Tuning a minibinder against a yeast peroxiredoxin

The surface covered by the binder was a patch of loops and helices on a thioredoxin-dependent peroxiredoxin from Saccharomycetales, where positively charged arginines and lysines lay among prolines, serines and threonines. The binder was a helical protein of 66 residues.

The target sequence: MPPRTRSSGKPVVTPKDVKPVKAVKPKSATKPAPKVKKDASELSIGDPIPDLVLLDQNGKEVNLVDLAALKPLLVIFAYPRASTPGCTRQACGFRDNYAGLQSSATVVGISKDLPKSQLNFKVKQKLTYDLLSDPKASLIAQLGADKPGSTIRSHWIFKDGKLIRSHVQISPEKSVSLAKQEVEELA

The starting binder: NPEIESLLREIRDIVVEYGPALFYEDDRQMMELAQEVESPEELAGMLRDHLDDLRMMAADAEAAQQ

Predicted structure:
């Protein structure tokens, strides 16, 4: 039977982040347990956008520093695979809200798909913004969204070229609604 | 392929439990795409990503209900 009732009832979070390091029982006068450090190559809030060049859907070079300078805000959203249903809903949600976003924010999508696949996706879904191809995860990994064979659905906001919002592992609909709220707040 | 069969079962369970309207449309579209994929490894990756999305959407729905 195709449909089945009863699942575990709770979603399983994808294991991408490290959990906090357990506190060693220090002397009673010591501070709380130390925070687990992320990979040193990953950006933290306040860090500048990396000085990288990626190709857009047309195979044209895009300098990330220049991209972040076009408007006060840069919204980057990441998806696992172009032209799949979840990625389509996220990308179309950004398209449908683009008129409100574009006054203060540049919007781009990013994934490991090659430029041709990004172009097919943009054309089919009539996306109003550019898509970046990052097959080696040069930016995706620094944003903490890389995983084996895929990309964690995410979005980030840079303000004046510095990372100010980071949402790694987010649903398609939540990414759009939260990014819209965040751009309104940060504008 | 046992991994693919397991993934398909988990996807169906979530779609049945959490809501047929939105989840069925996504599932139908994903199954249409899946028929065109020749590589079992690529297909498994697509299904894992789809399942991750459904899990996050289900978590969002549970949080909204309180």
């Amino acid at each position: 039977m195709p449909p089945r009732t009863r699942s575990s009832g709770k979603p399983v979070v994808t294991p991408k982040d490290v959990k906090p390091v357990k506190a060693v029982k220090p002397k009673s006068a010591t501070k709380p347990a130390p925070k687990v450090k992320k990979d040193a190559s990953e950006l933290s809030i306040g860090d500048p956008i990396p000085d990288l060049v990626l190709l857009d859907q047309n195979g044209k070079e895009v300098n990330l520093v220049d991209l972040a300078a076009l408007k006060p805000l840069l919204v980057i959203f990441a998806y696992p695979r172009a032209s799949t249903p979840g990625c389509t809903r996220q990308a179309c949600g950004f398209r449908d809200n683009y008129a409100g976003l574009q006054s203060s924010a540049t919007v781009v999508g990013i994934s490991k798909d090659l430029p041709k696949s990004q172009l097919n996706f943009k054309v089919k879904q009539k996306l109003t913004y550019d898509l970046l191809s990052d097959p080696k995860a040069s930016l995706i990994a620094q944003l903490g969204a890389d995983k084996p064979g895929s990309t964690i659905r995410s979005h980030w906001i840079f303000k004046d070229g510095k990372l100010i919002r980071s949402h790694v592992q987010i649903s398609p609909e939540k990414s759009v609604s939260l990014a819209k709220q965040e751009v309104e707040e940060l504008a | 392929n046992p991994e693919i069969e397991s993934l398909l079962r988990e996807i169906r369970d979530i779609v049945v439990e959490y809501g047929p309207a939105l989840f069925y449309e996504d599932d139908r579209q994903m199954m249409e795409l899946a028929q065109e994929v020749e590589s079992p490894e690529e297909l498994a990756g697509m299904l894992r990503d789809h399942l991750d999305d459904l899990r996050m959407m289900a978590a969002d729905a549970e949080a909204a209900q309180q």

Nothing here was measured: the structures were predicted, and each effect came from comparing computed assessments of the interface.

At the start, the binder's second helix laid D26, M30 and L33 over the target's T84 and P85, with D26 also forming a salt bridge to R89. On its third helix, D49 and D52 paired with target K147, D53 paired with target R153, and D60 hydrogen-bonded to target S171. Each variant was made from the best binder so far, which we will call the incumbent.

We begin with L22Q+H50Q. L22, on the second helix, only grazed the target's R89 and E173, and H50, on the third, had no lasting contact. Predicted binding was improved, and this variant became the incumbent. Neither glutamine held on to the target, although the binder shifted in place, so their contacts do not explain the gain.

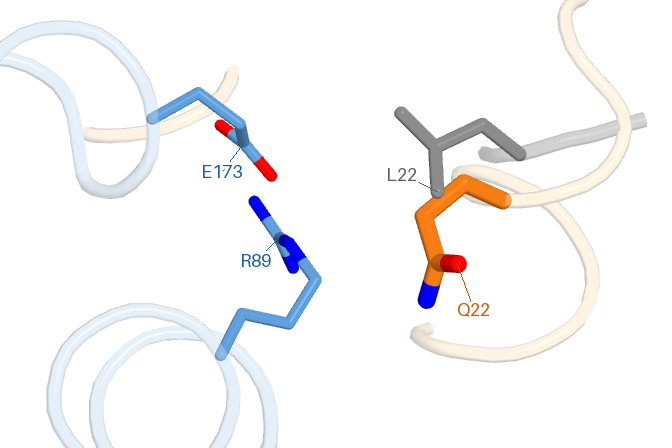
L22Q near target R89 and E173, with the old side chain gray, the new one orange and target residues blue. Here and below, any dashes link polar atoms that lie close in one sampled model; only those that persist from model to model count as bonds in the text.

Next came D26E+E42L+M46F+M57Q. D26 had touched target P85 and paired with R89. On the third helix, E42 had paired with target R81, M46 had rested on that same arginine, and M57 on R89. The variant scored far below the incumbent and could not be placed reliably. Losing the charge at position 42 may have contributed, but the four effects cannot be separated.

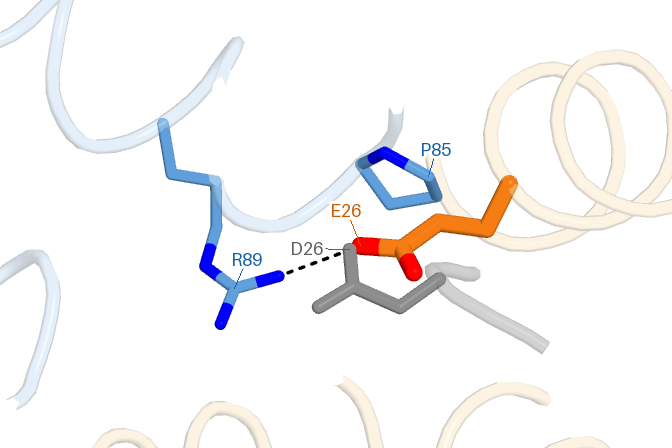
D26E beside target P85 and R89.

In Q22R+Q29M+M30Q+D60E, Q22 had lacked a steady partner, Q29 and M30 had lain against target P85, and D60 had bonded to target S171. Predicted binding was reduced. The binder sat differently, with M29 on target P85 and T88, Q30 still on P85, and E60 bonding to S171 and reaching K174. The added contacts perhaps failed to make up for a more polar residue at position 30.

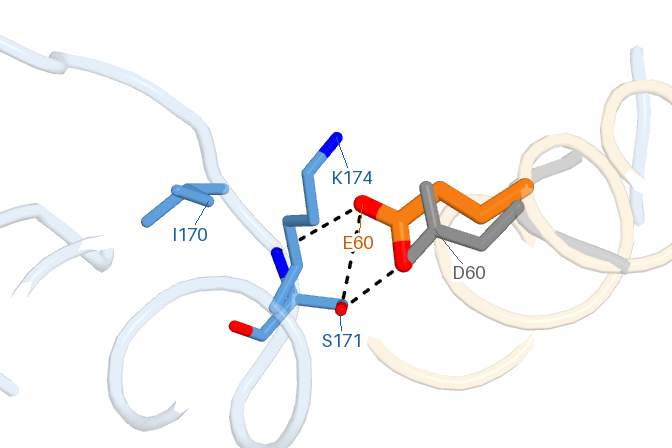
D60E with target I170, S171 and K174, the old binder overlaid on the new pose.

Q22K+L33N+M56W+D60H changed the same free glutamine, along with L33 on target T84, M56 on target Q169 and S171, and D60 at S171. The combination was predicted to be very harmful, and no dependable binding arrangement emerged. Plausibly asparagine was too polar to replace leucine, or tryptophan too bulky for the methionine's place.

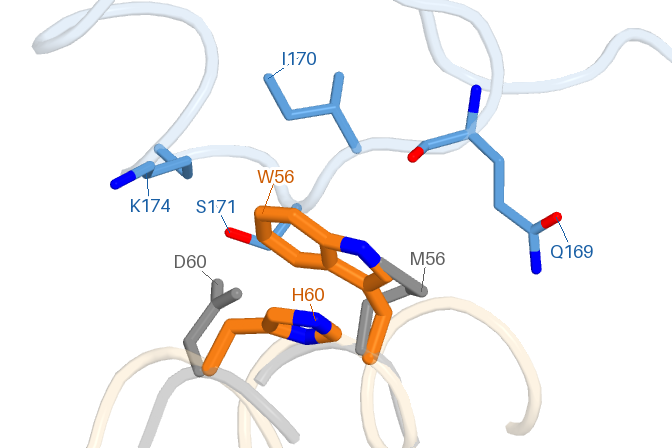
M56W+D60H overlaid on the earlier pose, with target Q169, I170, S171 and K174.

M30E+L33Q replaced two nonpolar side chains of the second helix, which had covered target P85 and T84 respectively. It was predicted to destabilize the complex greatly. In a shifted pose, E30 still met P85, and Q33 hydrogen-bonded to the backbone of target S83. A proline ring and a threonine methyl group offer greasy surface, so polar replacements were probably a poor trade.

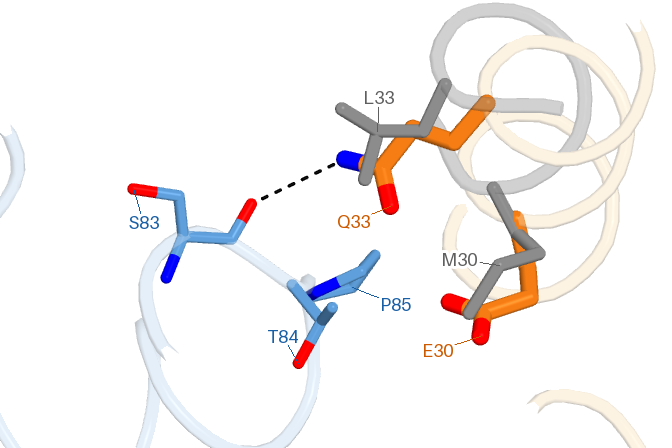
M30E+L33Q against target S83, T84 and P85.

Now consider L33V+E42Q+D53F+D60N. The old residues had met the target's T84, R81, R153 and S171 in that order, with D53 also touching P172. Predicted binding was sharply reduced, and the binder's position became uncertain. Three negative charges vanished together, two of them from salt bridges, which would be expected to matter on so basic a surface.

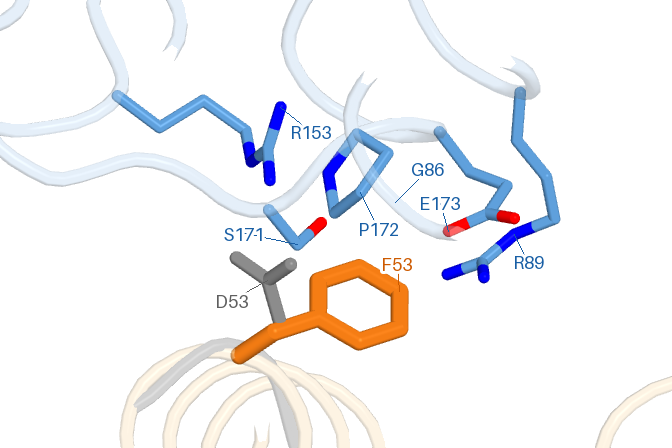
D53F overlaid on the earlier pose, near target R89, R153 and P172.

E42R+M56P altered the third helix where it had paired with target R81 and leaned on Q169 and S171. This variant scored far below the incumbent. R42 faced the like charge of R81, P56 made no lasting contact, and binder D60 lost its bond to S171. Charge repulsion and proline's tendency to disrupt helices likely outweighed a new salt bridge from binder D49 to R81.

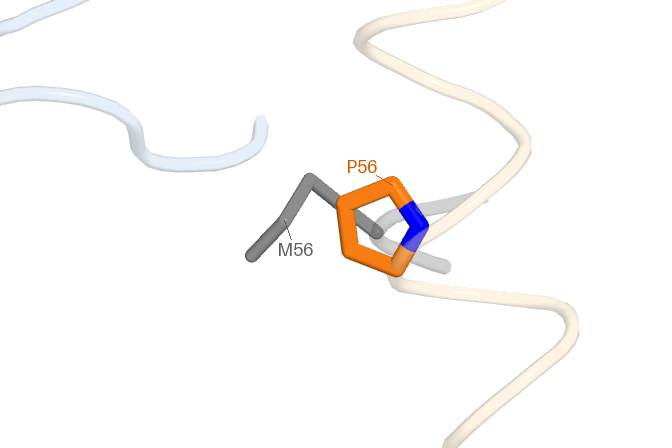
M56P, with the old binder overlaid on the new pose and no target residue close enough to draw.

With L33D+D49F, the residues replaced were the leucine on target T84 and an aspartate that had touched target P80, paired with K147 and bonded to S150. The pair was predicted to be severely harmful, leaving no trustworthy pose. Both may have been mismatches: a charge on a nonpolar contact, and an oily ring among polar partners.

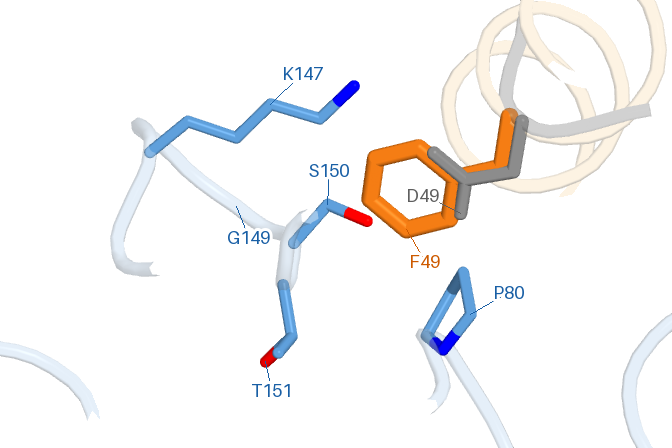
D49F overlaid on the earlier pose, near target P80, K147 and S150.

Q22K+M30I+D49R+D53E involved the free Q22, M30 on target P85, and the aspartates paired with target K147 and R153. Predicted binding was greatly reduced, with no reliable placement. An arginine facing K147 is a natural suspect, though the longer acid at position 53 may also have fitted badly.

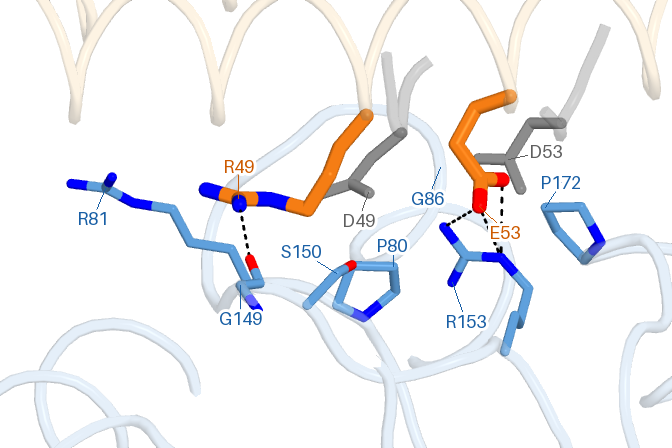
D49R+D53E among target P80, R81, S150, R153 and P172.

In D26E+D49S+D52L+M56T, D26 had paired with target R89, D49 and D52 with target K147, and M56 had lain on target Q169 and S171. The complex was predicted to be strongly destabilized. As the binder shifted, E26 kept its salt bridge, S49 retained only target P80, L52 met Q169, and T56 met I170 and S171. Binder D53 also left target P172. Removing both partners of K147 seems a likely cost.

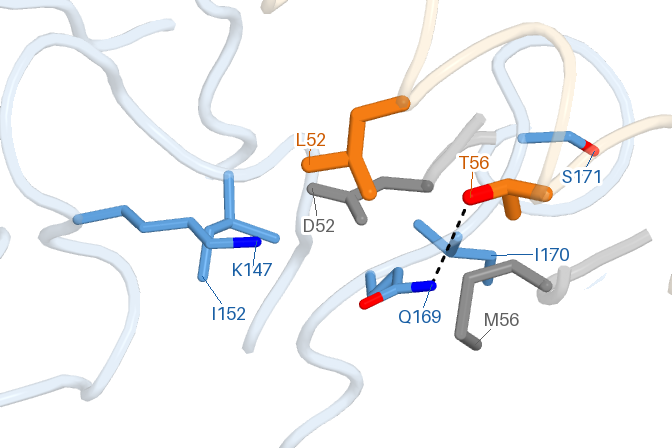
D52L+M56T with target K147, Q169, I170 and S171.

E42Q+D53N exchanged the acids paired with target R81 and R153 for amides of nearly the same shape. It scored far below the incumbent. Both amides merely brushed the target, and the binder moved, bringing M30 onto target T84 and switching D49 from target K147 to R81. Because size hardly changed, this suggests that charge itself mattered at one or both positions.

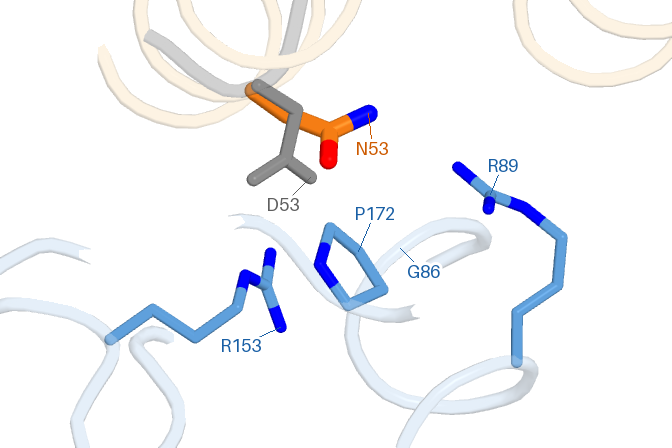
D53N with target G86, R89, R153 and P172, the old binder overlaid on the new pose.

Then came V16I+Q29M+Q50R+M56L. V16, on the first helix, and Q50 had no regular partners, whereas Q29 had touched target P85, and M56 target Q169 and S171. The set was predicted to stabilize the complex, and all four mutations passed into the new incumbent. With a shift in pose, M29 spread over target T84, P85 and T88, and L56 added target I170, while I16 and R50 made no steady contact. Broader nonpolar packing may explain the gain, although Q29M had also appeared in a losing variant and cannot take the credit alone.

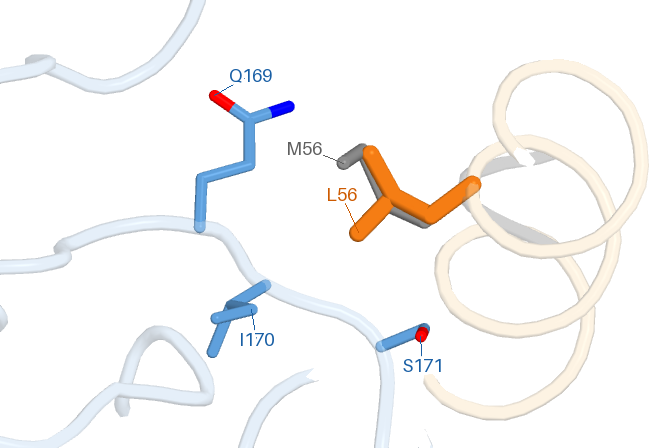
M56L against target Q169, I170 and S171.

D49Q+D53W replaced one aspartate that now met target P80 and S150, and another that met target R153 and P172. Predicted binding was reduced by a wide margin, and no convincing pose remained. Tryptophan could not supply the salt bridge and probably crowded the site.

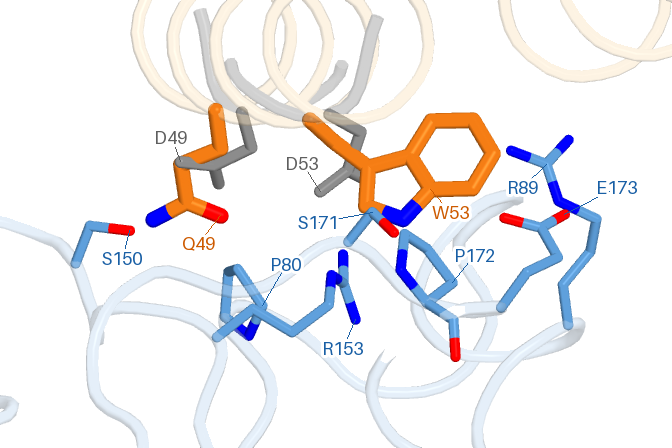
D49Q+D53W overlaid on the earlier pose, near target P80, S150, R153 and P172.

E10Q+A21P fell on the first and second helices, at positions with no sustained target contact. It was predicted to be harmful. The new residues did not engage the target either, but binder R50 came near the like charge of target R89. The effect was presumably indirect, perhaps through proline altering the second helix.

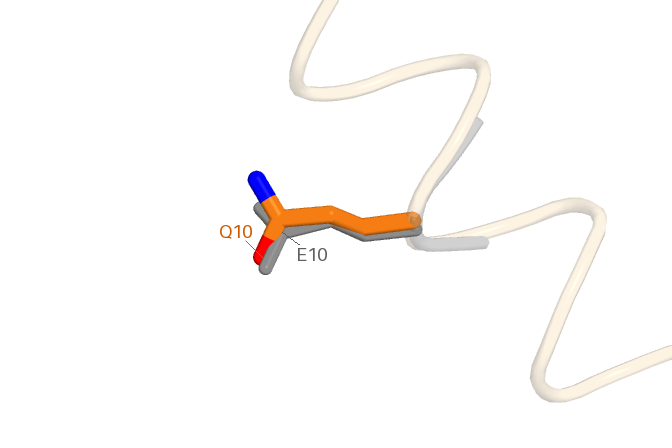
E10Q, with no target residue close enough to draw.

D49N+D60E made conservative changes to the aspartate at target P80 and S150 and the one at target S171. The variant scored below the incumbent. All those contacts survived, and E60 also reached target K174, so the contacts give no clear reason. Losing a negative charge near a basic surface is one possibility.

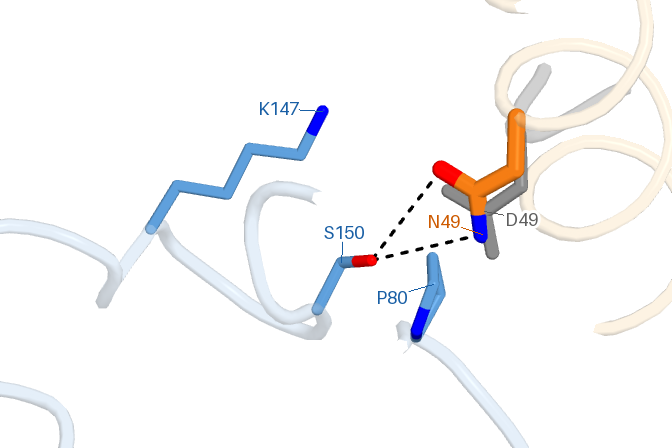
D49N beside target P80, K147 and S150.

In F23Y+M29L+D53E+D60Q, F23 had no steady partner, M29 had covered target T84, P85 and T88, and the aspartates had held target R153 and S171. These mutations were predicted to destabilize the complex severely, and the binder had no well-defined position. As in the earlier variant containing D53E, keeping that charge was not enough, possibly because side-chain length mattered too.

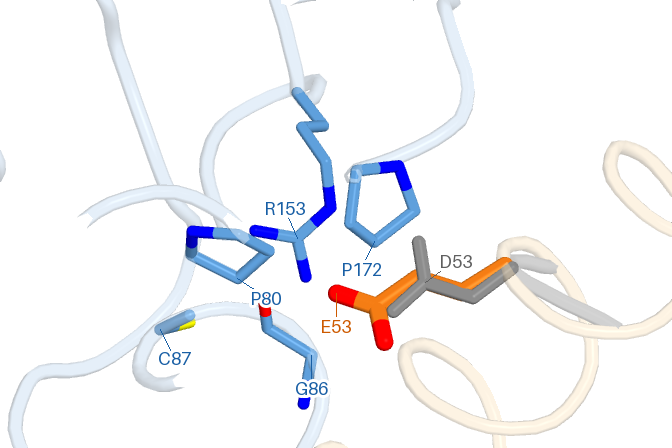
D53E overlaid on the earlier pose, near target P80, C87, R153 and P172.

D26Y+M30L+E42D+L56M changed the acids paired with target R89 and R81, the methionine on target P85, and the leucine spanning target Q169 to S171. Predicted binding was much reduced, without a credible pose. Tyrosine removed one charge and aspartate shortened the reach of another, so both salt bridges may have suffered.

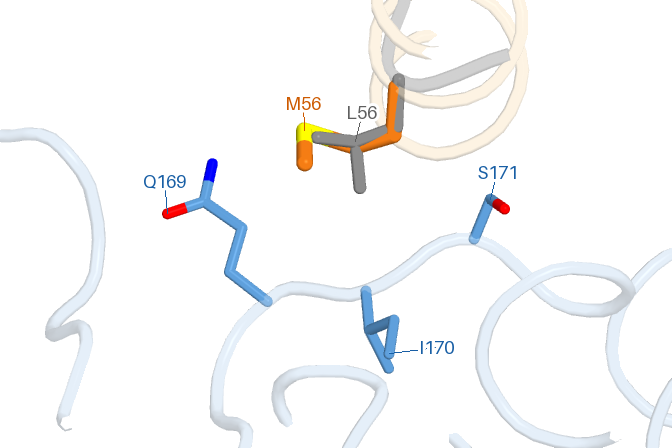
L56M overlaid on the earlier pose, with target Q169, I170 and S171.

D49Y+D53Y+M57E+D60R replaced the aspartates at target S150, R153 and S171, plus a methionine that by now only skimmed S171. The result scored far below the incumbent and could not be positioned with confidence. Large rings and a positive charge presumably suited these sites less well than short acids.

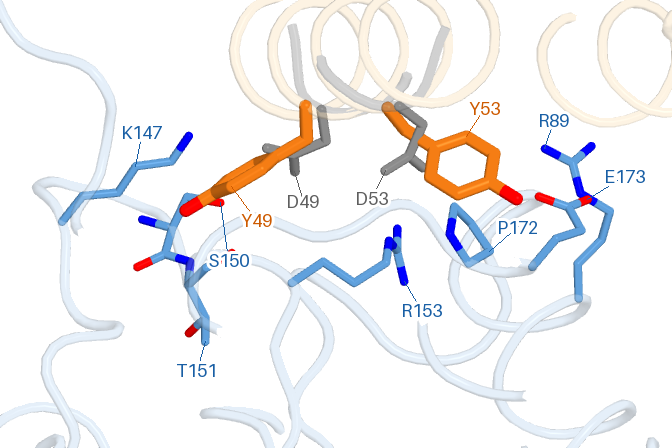
D49Y+D53Y overlaid on the earlier pose, near target K147, S150, R153 and P172.

The best design overall therefore carried V16I+L22Q+Q29M+H50R+M56L relative to the start. It scored far above the starting binder, and its interface was predicted with confidence.

Its sequence: NPEIESLLREIRDIVIEYGPAQFYEDDRMMMELAQEVESPEELAGMLRDRLDDLRLMAADAEAAQQ

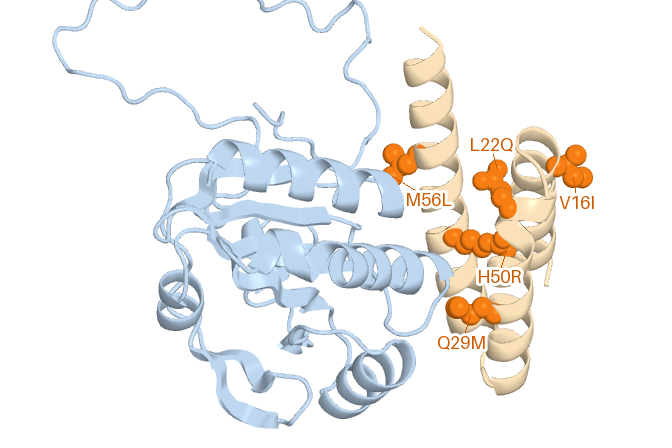
The whole final complex, with the target pale blue, the binder pale orange and side chains that differ from the start as orange spheres.

So what did this target want from a binder? The predictions favored acids facing its basic residues: binder D26 at R89, E42 at R81, D52 at K147 and D53 at R153. They also favored aspartates at binder positions 49 and 60, hydrogen-bonding to target S150 and S171. Every variant that altered E42 or D53 fared far worse, even when the charge was kept, although mutations always came in groups and no single position was tested alone.

Alongside those acids, the predictions favored medium-sized nonpolar side chains: binder M29, M30 and L33 over the target's T84, P85 and T88, M46 against R81, and L56 along Q169 to S171. They disfavored variants that neutralized or reversed the acids, replaced them with aromatic rings, made positions 30 and 33 polar, or put proline into a helix. Both predicted gains left every acid at the interface in place.